Interviewer: The target is an archaeal PRC-barrel domain-containing protein.

Target sequence: MAVFANEVMGRDVVDSHNEKLGEITDLIIDKLSGSVTQIVVVLEGNLDPTLLPWDYRDGRMMIPIDDVARISNRIHLRK

Starting antibody Fv, heavy (HC) and light (LC) chains, each numbered sequentially: VH: QVQLVESGGVVVQPGGSLRLSCAASGFDFDDYFMHWVRQAPGKGLEWVSLISDDGTKKHYSDSVKGRFTISRDNSKNSLYLQMNSLRTEDTALYYCAKAGLRLFRLTLIDAWGQGTLVTVSS VL: QSVLTQPPSASGTPGQRVTISCSGSSADLAKSYFNWYQHLPGTAPKLLIYSNNKRPSGVPDRFSGSKSGTSASLAISGLQSEDEADYYCAAWVPDIGHVFGGGTKLTVL

Modelled complex:
Amino acid sequence: MAVFANEVMGRDVVDSHNEKLGEITDLIIDKLSGSVTQIVVVLEGNLDPTLLPWDYRDGRMMIPIDDVARISNRIHLRK
Amino acid sequence: QVQLVESGGVVVQPGGSLRLSCAASGFDFDDYFMHWVRQAPGKGLEWVSLISDDGTKKHYSDSVKGRFTISRDNSKNSLYLQMNSLRTEDTALYYCAKAGLRLFRLTLIDAWGQGTLVTVSS
Amino acid sequence: QSVLTQPPSASGTPGQRVTISCSGSSADLAKSYFNWYQHLPGTAPKLLIYSNNKRPSGVPDRFSGSKSGTSASLAISGLQSEDEADYYCAAWVPDIGHVFGGGTKLTVL
């Protein structure tokens, strides 16, 4: 099944224990392949990004698409 | 039934080195961040270091940066603290401590060992 | 200077309500969760309150926590003699790490 990119913007991103990490705000697309490679997440204000396993730049967390387990009304991470 | 058993605390001279160990049981060790916390005689608790569940993220208090190294061996359910360039102010009871599982609990300490005493004295 | 400041001592009589303050000096604490630890002499420390106001299983409901801005408070109602202990507030502060207050020695008179 597929969804439009604009339909997923602003959805909660949650870990495998259903705890909210933040909200999706963008997608990163490899311009050579056209593939989505990462999601861009604004973290909850009380999370320290230095404790998390993903790259953090300019107030945004870059999570590889391979770490996304499924997309529902929320975006579920494998971990 | 969580158990954390520290070992390796001894008397050591200033400038010396020492490695502390912590044996963990009663929980799935490789799912949890781990801490070291210390308490000098007559003083309060002082956080020393944190290591992530897979060992790739490490944080240190300013008082120990560059001198202490936290590590873990998940196959042995063991946490370590390598202490170099020891100073008299490093004299303390050193606690091994378990973090919580969930995102907001990564830095929470939800279980403690009994501690191992390190004395830095000439 | 301490990032988290607690009074060095507090006291009360059995049955009373006692509060212990924890004053933060960093603006980053406004978004941090505060935790409280109980340390009985000769034992390991014990988690008492997490996430500002939550109790782990096994902690009596006479212990409660609260947060206001960069400060936190621990309240103990129905004070009992076994509550005599050291109490520490703590928080994770970005760029500093895990911070403990200086501790408060509670005496039950």

Designer: Every structure and effect on binding here is a computed best guess, not a measurement.

Interviewer: The first mutant combines HC R102Y and L103D. Arg102 forms a salt bridge with target Glu19, and Leu103 rests against target Asp15 and Leu21. Good or bad for binding?

Designer: Very bad, by prediction. No reliable binding pose emerges. Removing a positive charge and adding a negative one probably suits this acidic patch poorly.

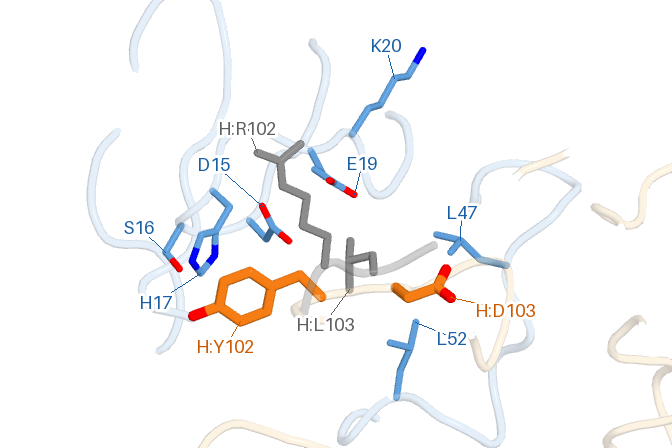
HC R102Y and L103D overlaid on the earlier pose near target Asp15, His17 and Glu19, with old side chains gray, new ones orange and target residues blue. Here and below, any dashes link polar atoms that lie close in one sampled model; the text goes by what most predictions agree on, which may be fewer bonds.

Interviewer: How would HC R102H with L106E change the interaction? Arg102 pairs with target Glu19, and Leu106 grazes target Leu52.

Designer: It would be expected to weaken it greatly. The pose is again uncertain, but a carboxylate beside a greasy leucine is one plausible cost.

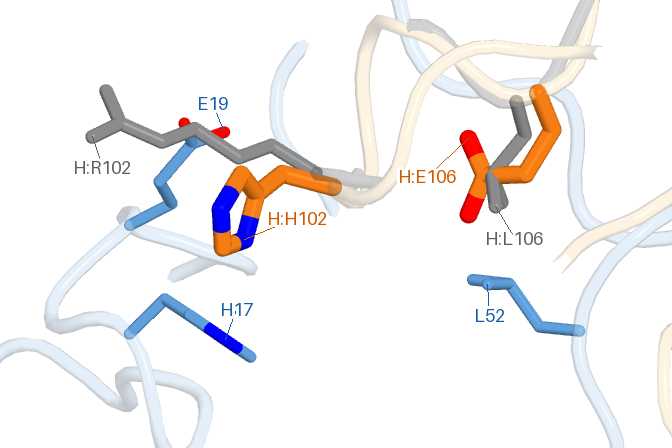
HC R102H and L106E overlaid on the earlier pose, with target His17, Glu19 and Leu52.

Interviewer: Take HC D53T with LC Y33S. Asp53 has no stable contact, while Tyr33 lies against target Asn46 and hydrogen-bonds to it. Does binding drop?

Designer: Yes, predicted binding drops, with no dependable pose. Serine may be too short to reach Asn46.

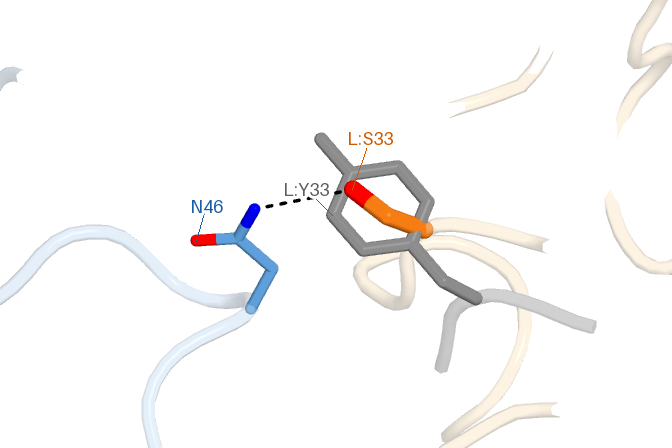
LC Y33S beside target Asn46.

Interviewer: HC R102N with LC Y33S alters the partners of target Glu19 and Asn46. Does this mutant bind more tightly than the starting design?

Designer: No, less tightly in the prediction, and its placement is unclear. Both Y33S mutants fall back, which casts suspicion on serine without isolating it.

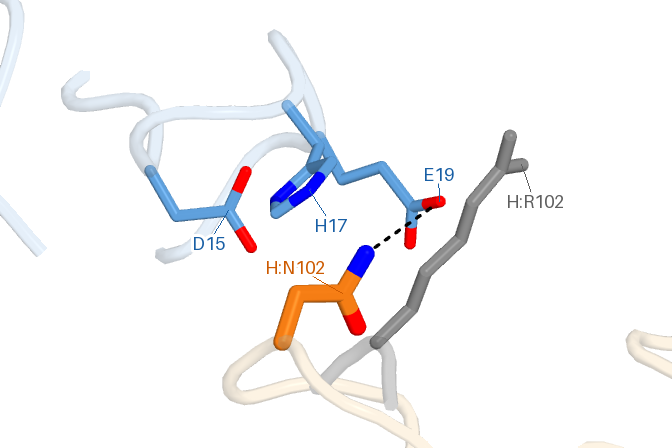
HC R102N near target Asp15, His17 and Glu19.

Interviewer: Classify the effect of HC K57R with LC P94I. Lys57 hydrogen-bonds to the backbone of target Leu52, and Pro94 brushes target Asp48.

Designer: Predicted binding is increased, making this the best design so far. Arg57 lies along target Leu51, Leu52 and Pro53, and Ile94 settles against Asp48. Broader surface contact from either could explain it. The gain comes even though HC Arg102 loses its salt bridge.

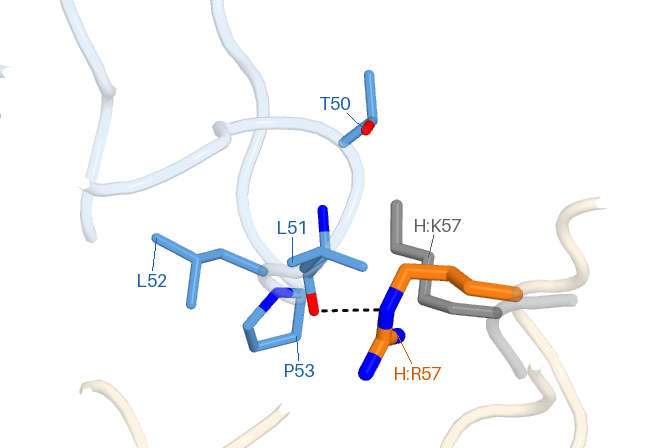
HC K57R with target Thr50, Leu51, Leu52 and Pro53.

Interviewer: On that background, consider HC K58I with L101S. Lys58 makes no lasting contact, and Leu101 only skims target His17. Does it bind less well?

Designer: No, about as well, as modelled, so neither is kept. Neither new residue engages the target, and HC Arg57 slips off target Leu51. There was apparently little to lose.

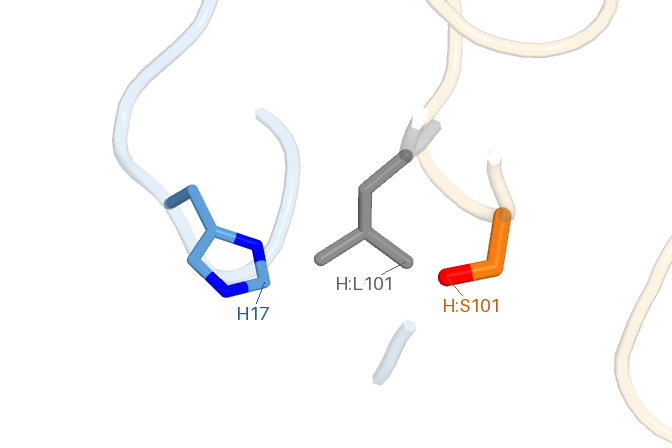
HC L101S near target His17.

Interviewer: HC L50P comes with LC Y33H. Leu50 lightly touches target Leu51, and Tyr33 sits against target Asn46. Good or bad?

Designer: The prediction is very bad, with no trustworthy pose. Proline could distort the strand leading into the second HC binding loop, though histidine may share the blame.

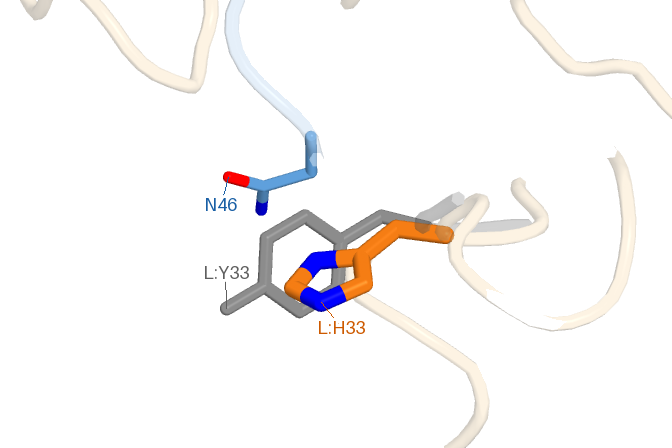
LC Y33H overlaid on the earlier pose beside target Asn46.

Interviewer: What would HC R102S with F104I do? Arg102 now just grazes target Asp15, His17, Glu19 and Lys79, while Phe104 contacts target Glu19, Asn46 and Leu47.

Designer: It would strengthen the modelled interaction greatly, and it becomes the best design so far. Ser102 hydrogen-bonds to Asp15 and rests on His17, while Ile104 keeps Glu19 and Leu47. The HC Leu103 backbone also bonds to Asp15, HC Asp53 pairs with Lys79, and HC Leu50 closes on target Leu51. Smaller side chains probably let this third HC loop seat better.

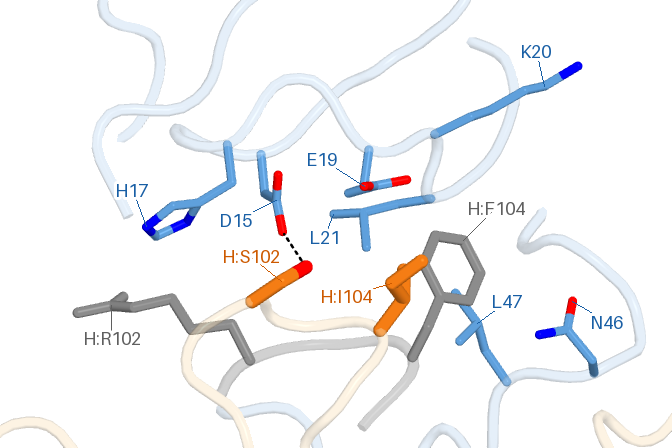
HC R102S and F104I with target Asp15, His17, Glu19, Asn46 and Leu47.

Interviewer: Judge HC R57K with S102R, which restores two original residues. Arg57 covers target Leu51 through Pro53 and bonds to the Leu52 backbone, while Ser102 holds target Asp15 and His17. Does binding drop?

Designer: Yes, sharply, in the prediction. Lys57 keeps the backbone bond but packs only against Leu51. Arg102 regains the bridge to target Glu19 but lacks serine's bond to Asp15. Close fit seems to matter more here than that charge pair.

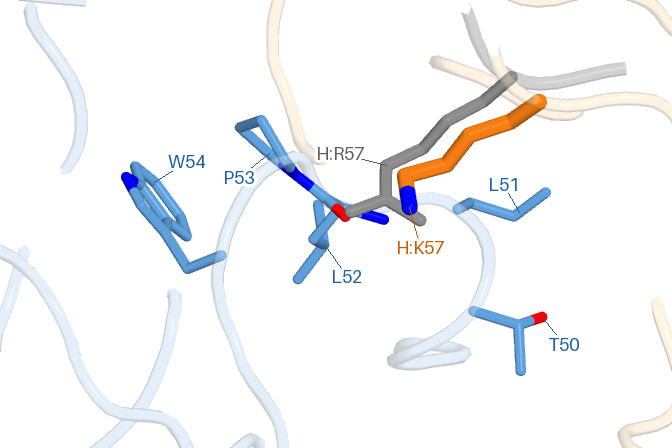
HC R57K with target Thr50 through Trp54.

Interviewer: In HC I104P with L106A, Ile104 starts against target Glu19 and Leu47, and Leu106 skims target Leu51 and Leu52. Is binding tighter than for the best design so far?

Designer: No, computed binding is about equal, so we leave these out. Pro104 keeps both contacts and adds target Leu21, while Ala106 loses touch and HC Ser102 gives up its bond to target Asp15. Gains and losses may cancel.

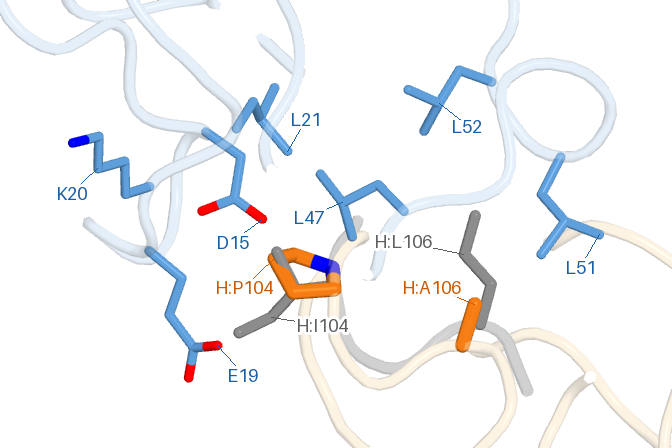
HC I104P and L106A with target Glu19, Leu21, Leu47, Leu51 and Leu52.

Interviewer: How would you classify HC L50F with H59F? Both original residues contact target Leu51, and His59 also hydrogen-bonds to target Thr50.

Designer: Greatly decreased, by prediction. Both rings reach Leu51, but phenylalanine cannot make the Thr50 bond. HC Phe33 loses Leu51, HC Arg57 loses target Pro53, and the HC Asp53 salt bridge breaks, which suggests crowding.

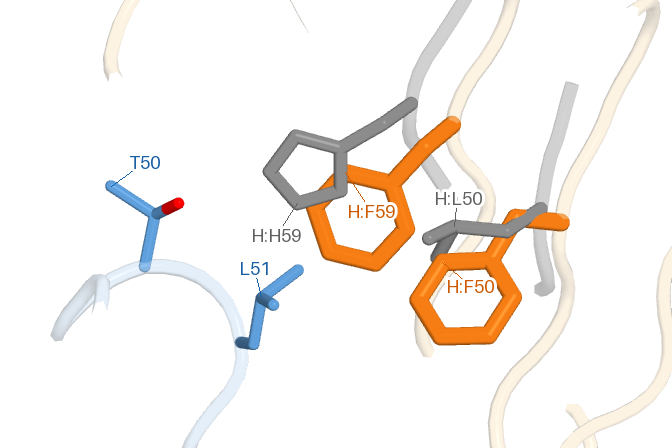
HC L50F and H59F with target Thr50 and Leu51.

Interviewer: Now HC I109L with LC Y33D. Ile109 has no regular contact, and Tyr33 leans on target Asn46 without a hydrogen bond. Does this bind less well?

Designer: No, it is predicted to bind better and becomes the best design so far. Asp33 hydrogen-bonds to Asn46, plausibly because its carboxylate suits the amide. Leu109 stays off the target, though it could act indirectly. A few contacts disappear, including the bridge from HC Asp53 to target Lys79.

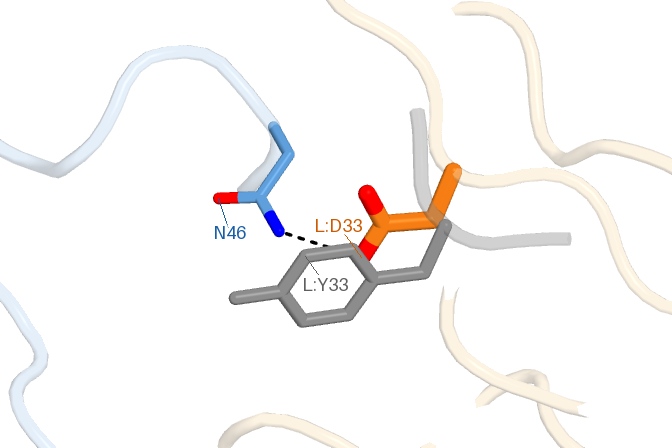
LC Y33D beside target Asn46.

Interviewer: HC Y32H and K58I replace residues with no consistent target contact. Good or bad?

Designer: Neither, in the prediction, and they are set aside. The replacements also stay clear of the target.

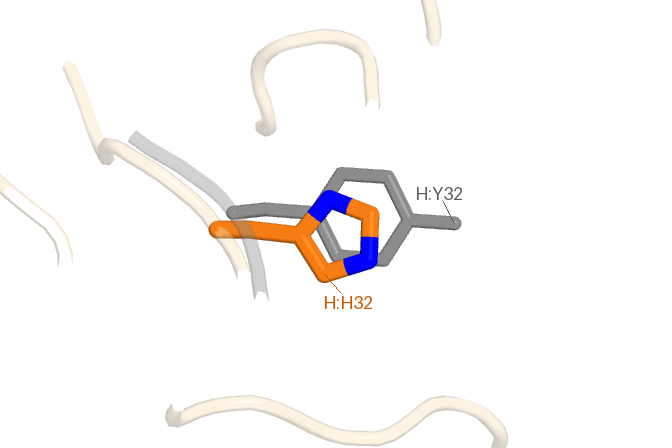
HC Y32H, with no target residue close enough to show.

Interviewer: How would HC R57S with L103D affect things? Arg57 rests on target Leu52 and Pro53. Leu103 contacts target Asp15, Leu21, Leu52 and Trp54, and its backbone bonds to Asp15.

Designer: They would greatly weaken predicted binding. Ser57 only brushes target Thr50, and HC His59 loses its bond there. Asp103 keeps the backbone bond but loses Trp54 and puts negative charge beside Asp15. Repulsion and lost packing probably both contribute.

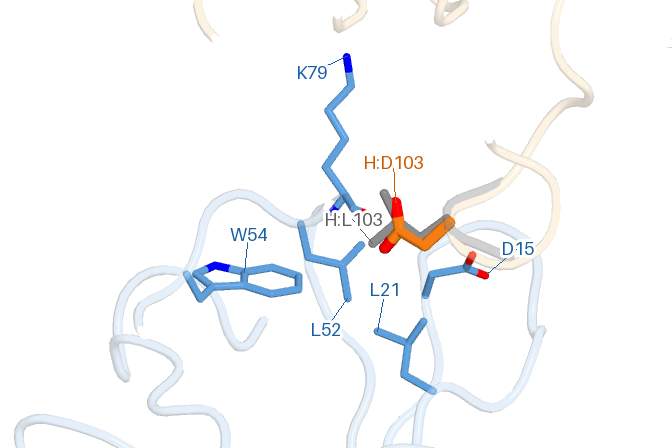
HC L103D with target Asp15, Leu21, Leu52, Trp54 and Lys79.

Interviewer: HC K58I with L101S returns on the current background. Lys58 is still free of the target, but Leu101 now sits against target His17. Does binding drop?

Designer: No, modelled binding holds steady, and the pair again goes unused. Ser101 also reaches His17, so leucine's bulk seems unnecessary. Ile58 makes no contact, and the return of the HC Asp53 salt bridge brings no clear gain.

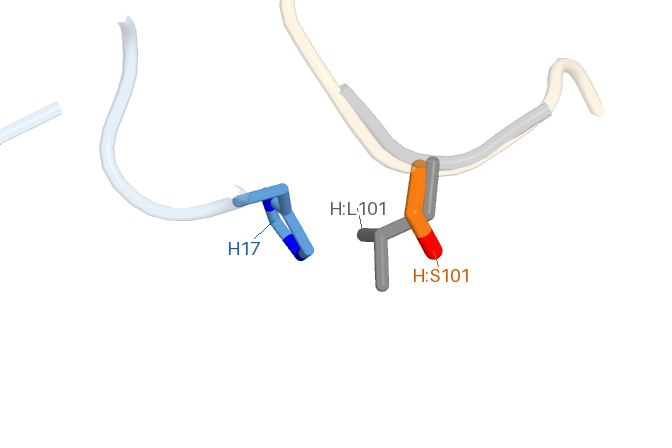
HC L101S beside target His17.

Interviewer: LC D28E with S32V changes first-loop residues that make no steady contact. Tighter binding?

Designer: No, the prediction is level, so neither is adopted. Glu28 stays away and Val32 only grazes target Asn46, probably too lightly to matter.

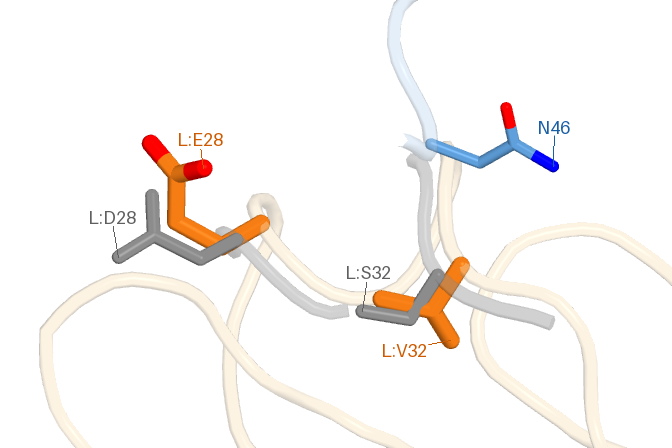
LC D28E and S32V near target Asn46.

Interviewer: Classify HC R105H with LC S32V. Arg105 forms a salt bridge with target Glu19, and Ser32 is out of contact.

Designer: Predicted binding is unchanged, and we keep the existing design. His105 barely reaches Glu19, Val32 brushes target Asn46, and LC Lys31 regains target Gly45. The bridge may be exposed enough to contribute little.

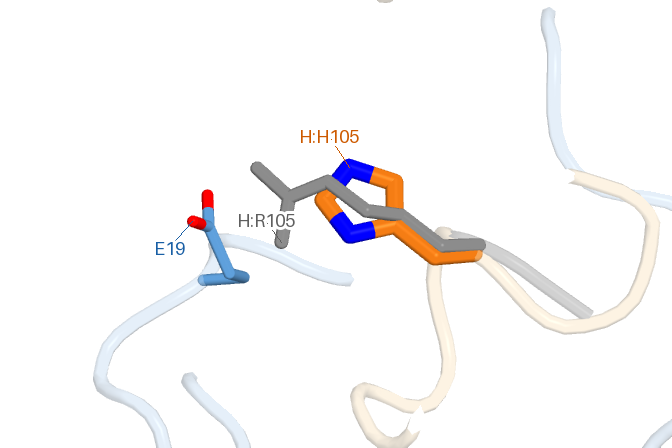
HC R105H near target Glu19.

Interviewer: HC R105H, at that same Glu19 bridge, is paired with LC L29I, where Leu29 has no stable contact. Does it bind less well?

Designer: No, just as well by prediction, so it isn't adopted either. Neither new residue holds the target, which again suggests the bridge is dispensable.

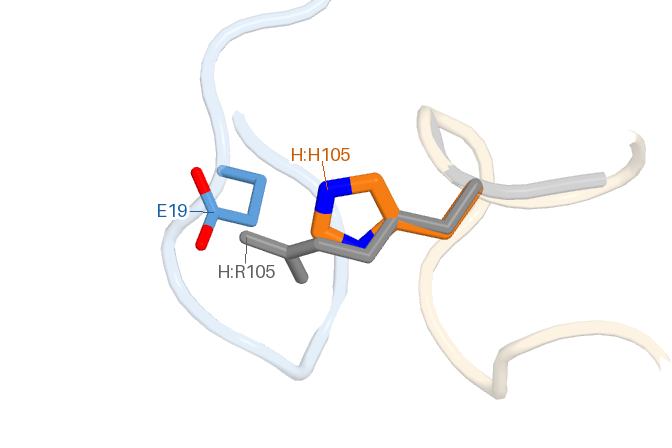
HC R105H and target Glu19.

Interviewer: Which design comes out best overall?

Designer: The one carrying HC K57R, R102S, F104I and I109L with LC Y33D and P94I. Its predicted binding is far better than the starting design's, and its interface is modelled with confidence.

Final sequences: VH: QVQLVESGGVVVQPGGSLRLSCAASGFDFDDYFMHWVRQAPGKGLEWVSLISDDGTRKHYSDSVKGRFTISRDNSKNSLYLQMNSLRTEDTALYYCAKAGLSLIRLTLLDAWGQGTLVTVSS VL: QSVLTQPPSASGTPGQRVTISCSGSSADLAKSDFNWYQHLPGTAPKLLIYSNNKRPSGVPDRFSGSKSGTSASLAISGLQSEDEADYYCAAWVIDIGHVFGGGTKLTVL

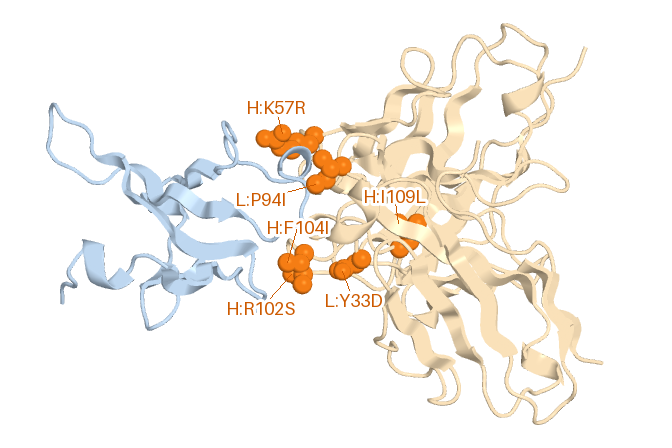
The final complex, with the target pale blue, the binder pale orange and side chains that differ from the start as orange spheres.

Interviewer: What does this target want from a binder?

Designer: The predictions favor a closely fitting third HC loop: small, polar Ser102 bonding to target Asp15, hydrophobic Leu103 against target Leu21, Leu52 and Trp54, and a compact nonpolar residue at 104 against target Leu47.

They also favor surrounding target Leu51 with HC Phe33, Leu50, His59 and Leu106 and LC Trp92. His59 and Trp92 add hydrogen bonds to target Thr50 and Asp48, and long HC Arg57 reaches target Leu52 and Pro53. LC Asp33 supplies an acceptor for target Asn46, and LC Ile94 rests on Asp48. HC positions 58, 101 and 105 look tolerant.

The predictions argue against acids at HC 103 or 106, shortening HC 57, restoring arginine at HC 102, proline at HC 50, paired phenylalanines at HC 50 and 59, and serine or histidine at LC 33. Since substitutions come in pairs, each individual preference remains an inference.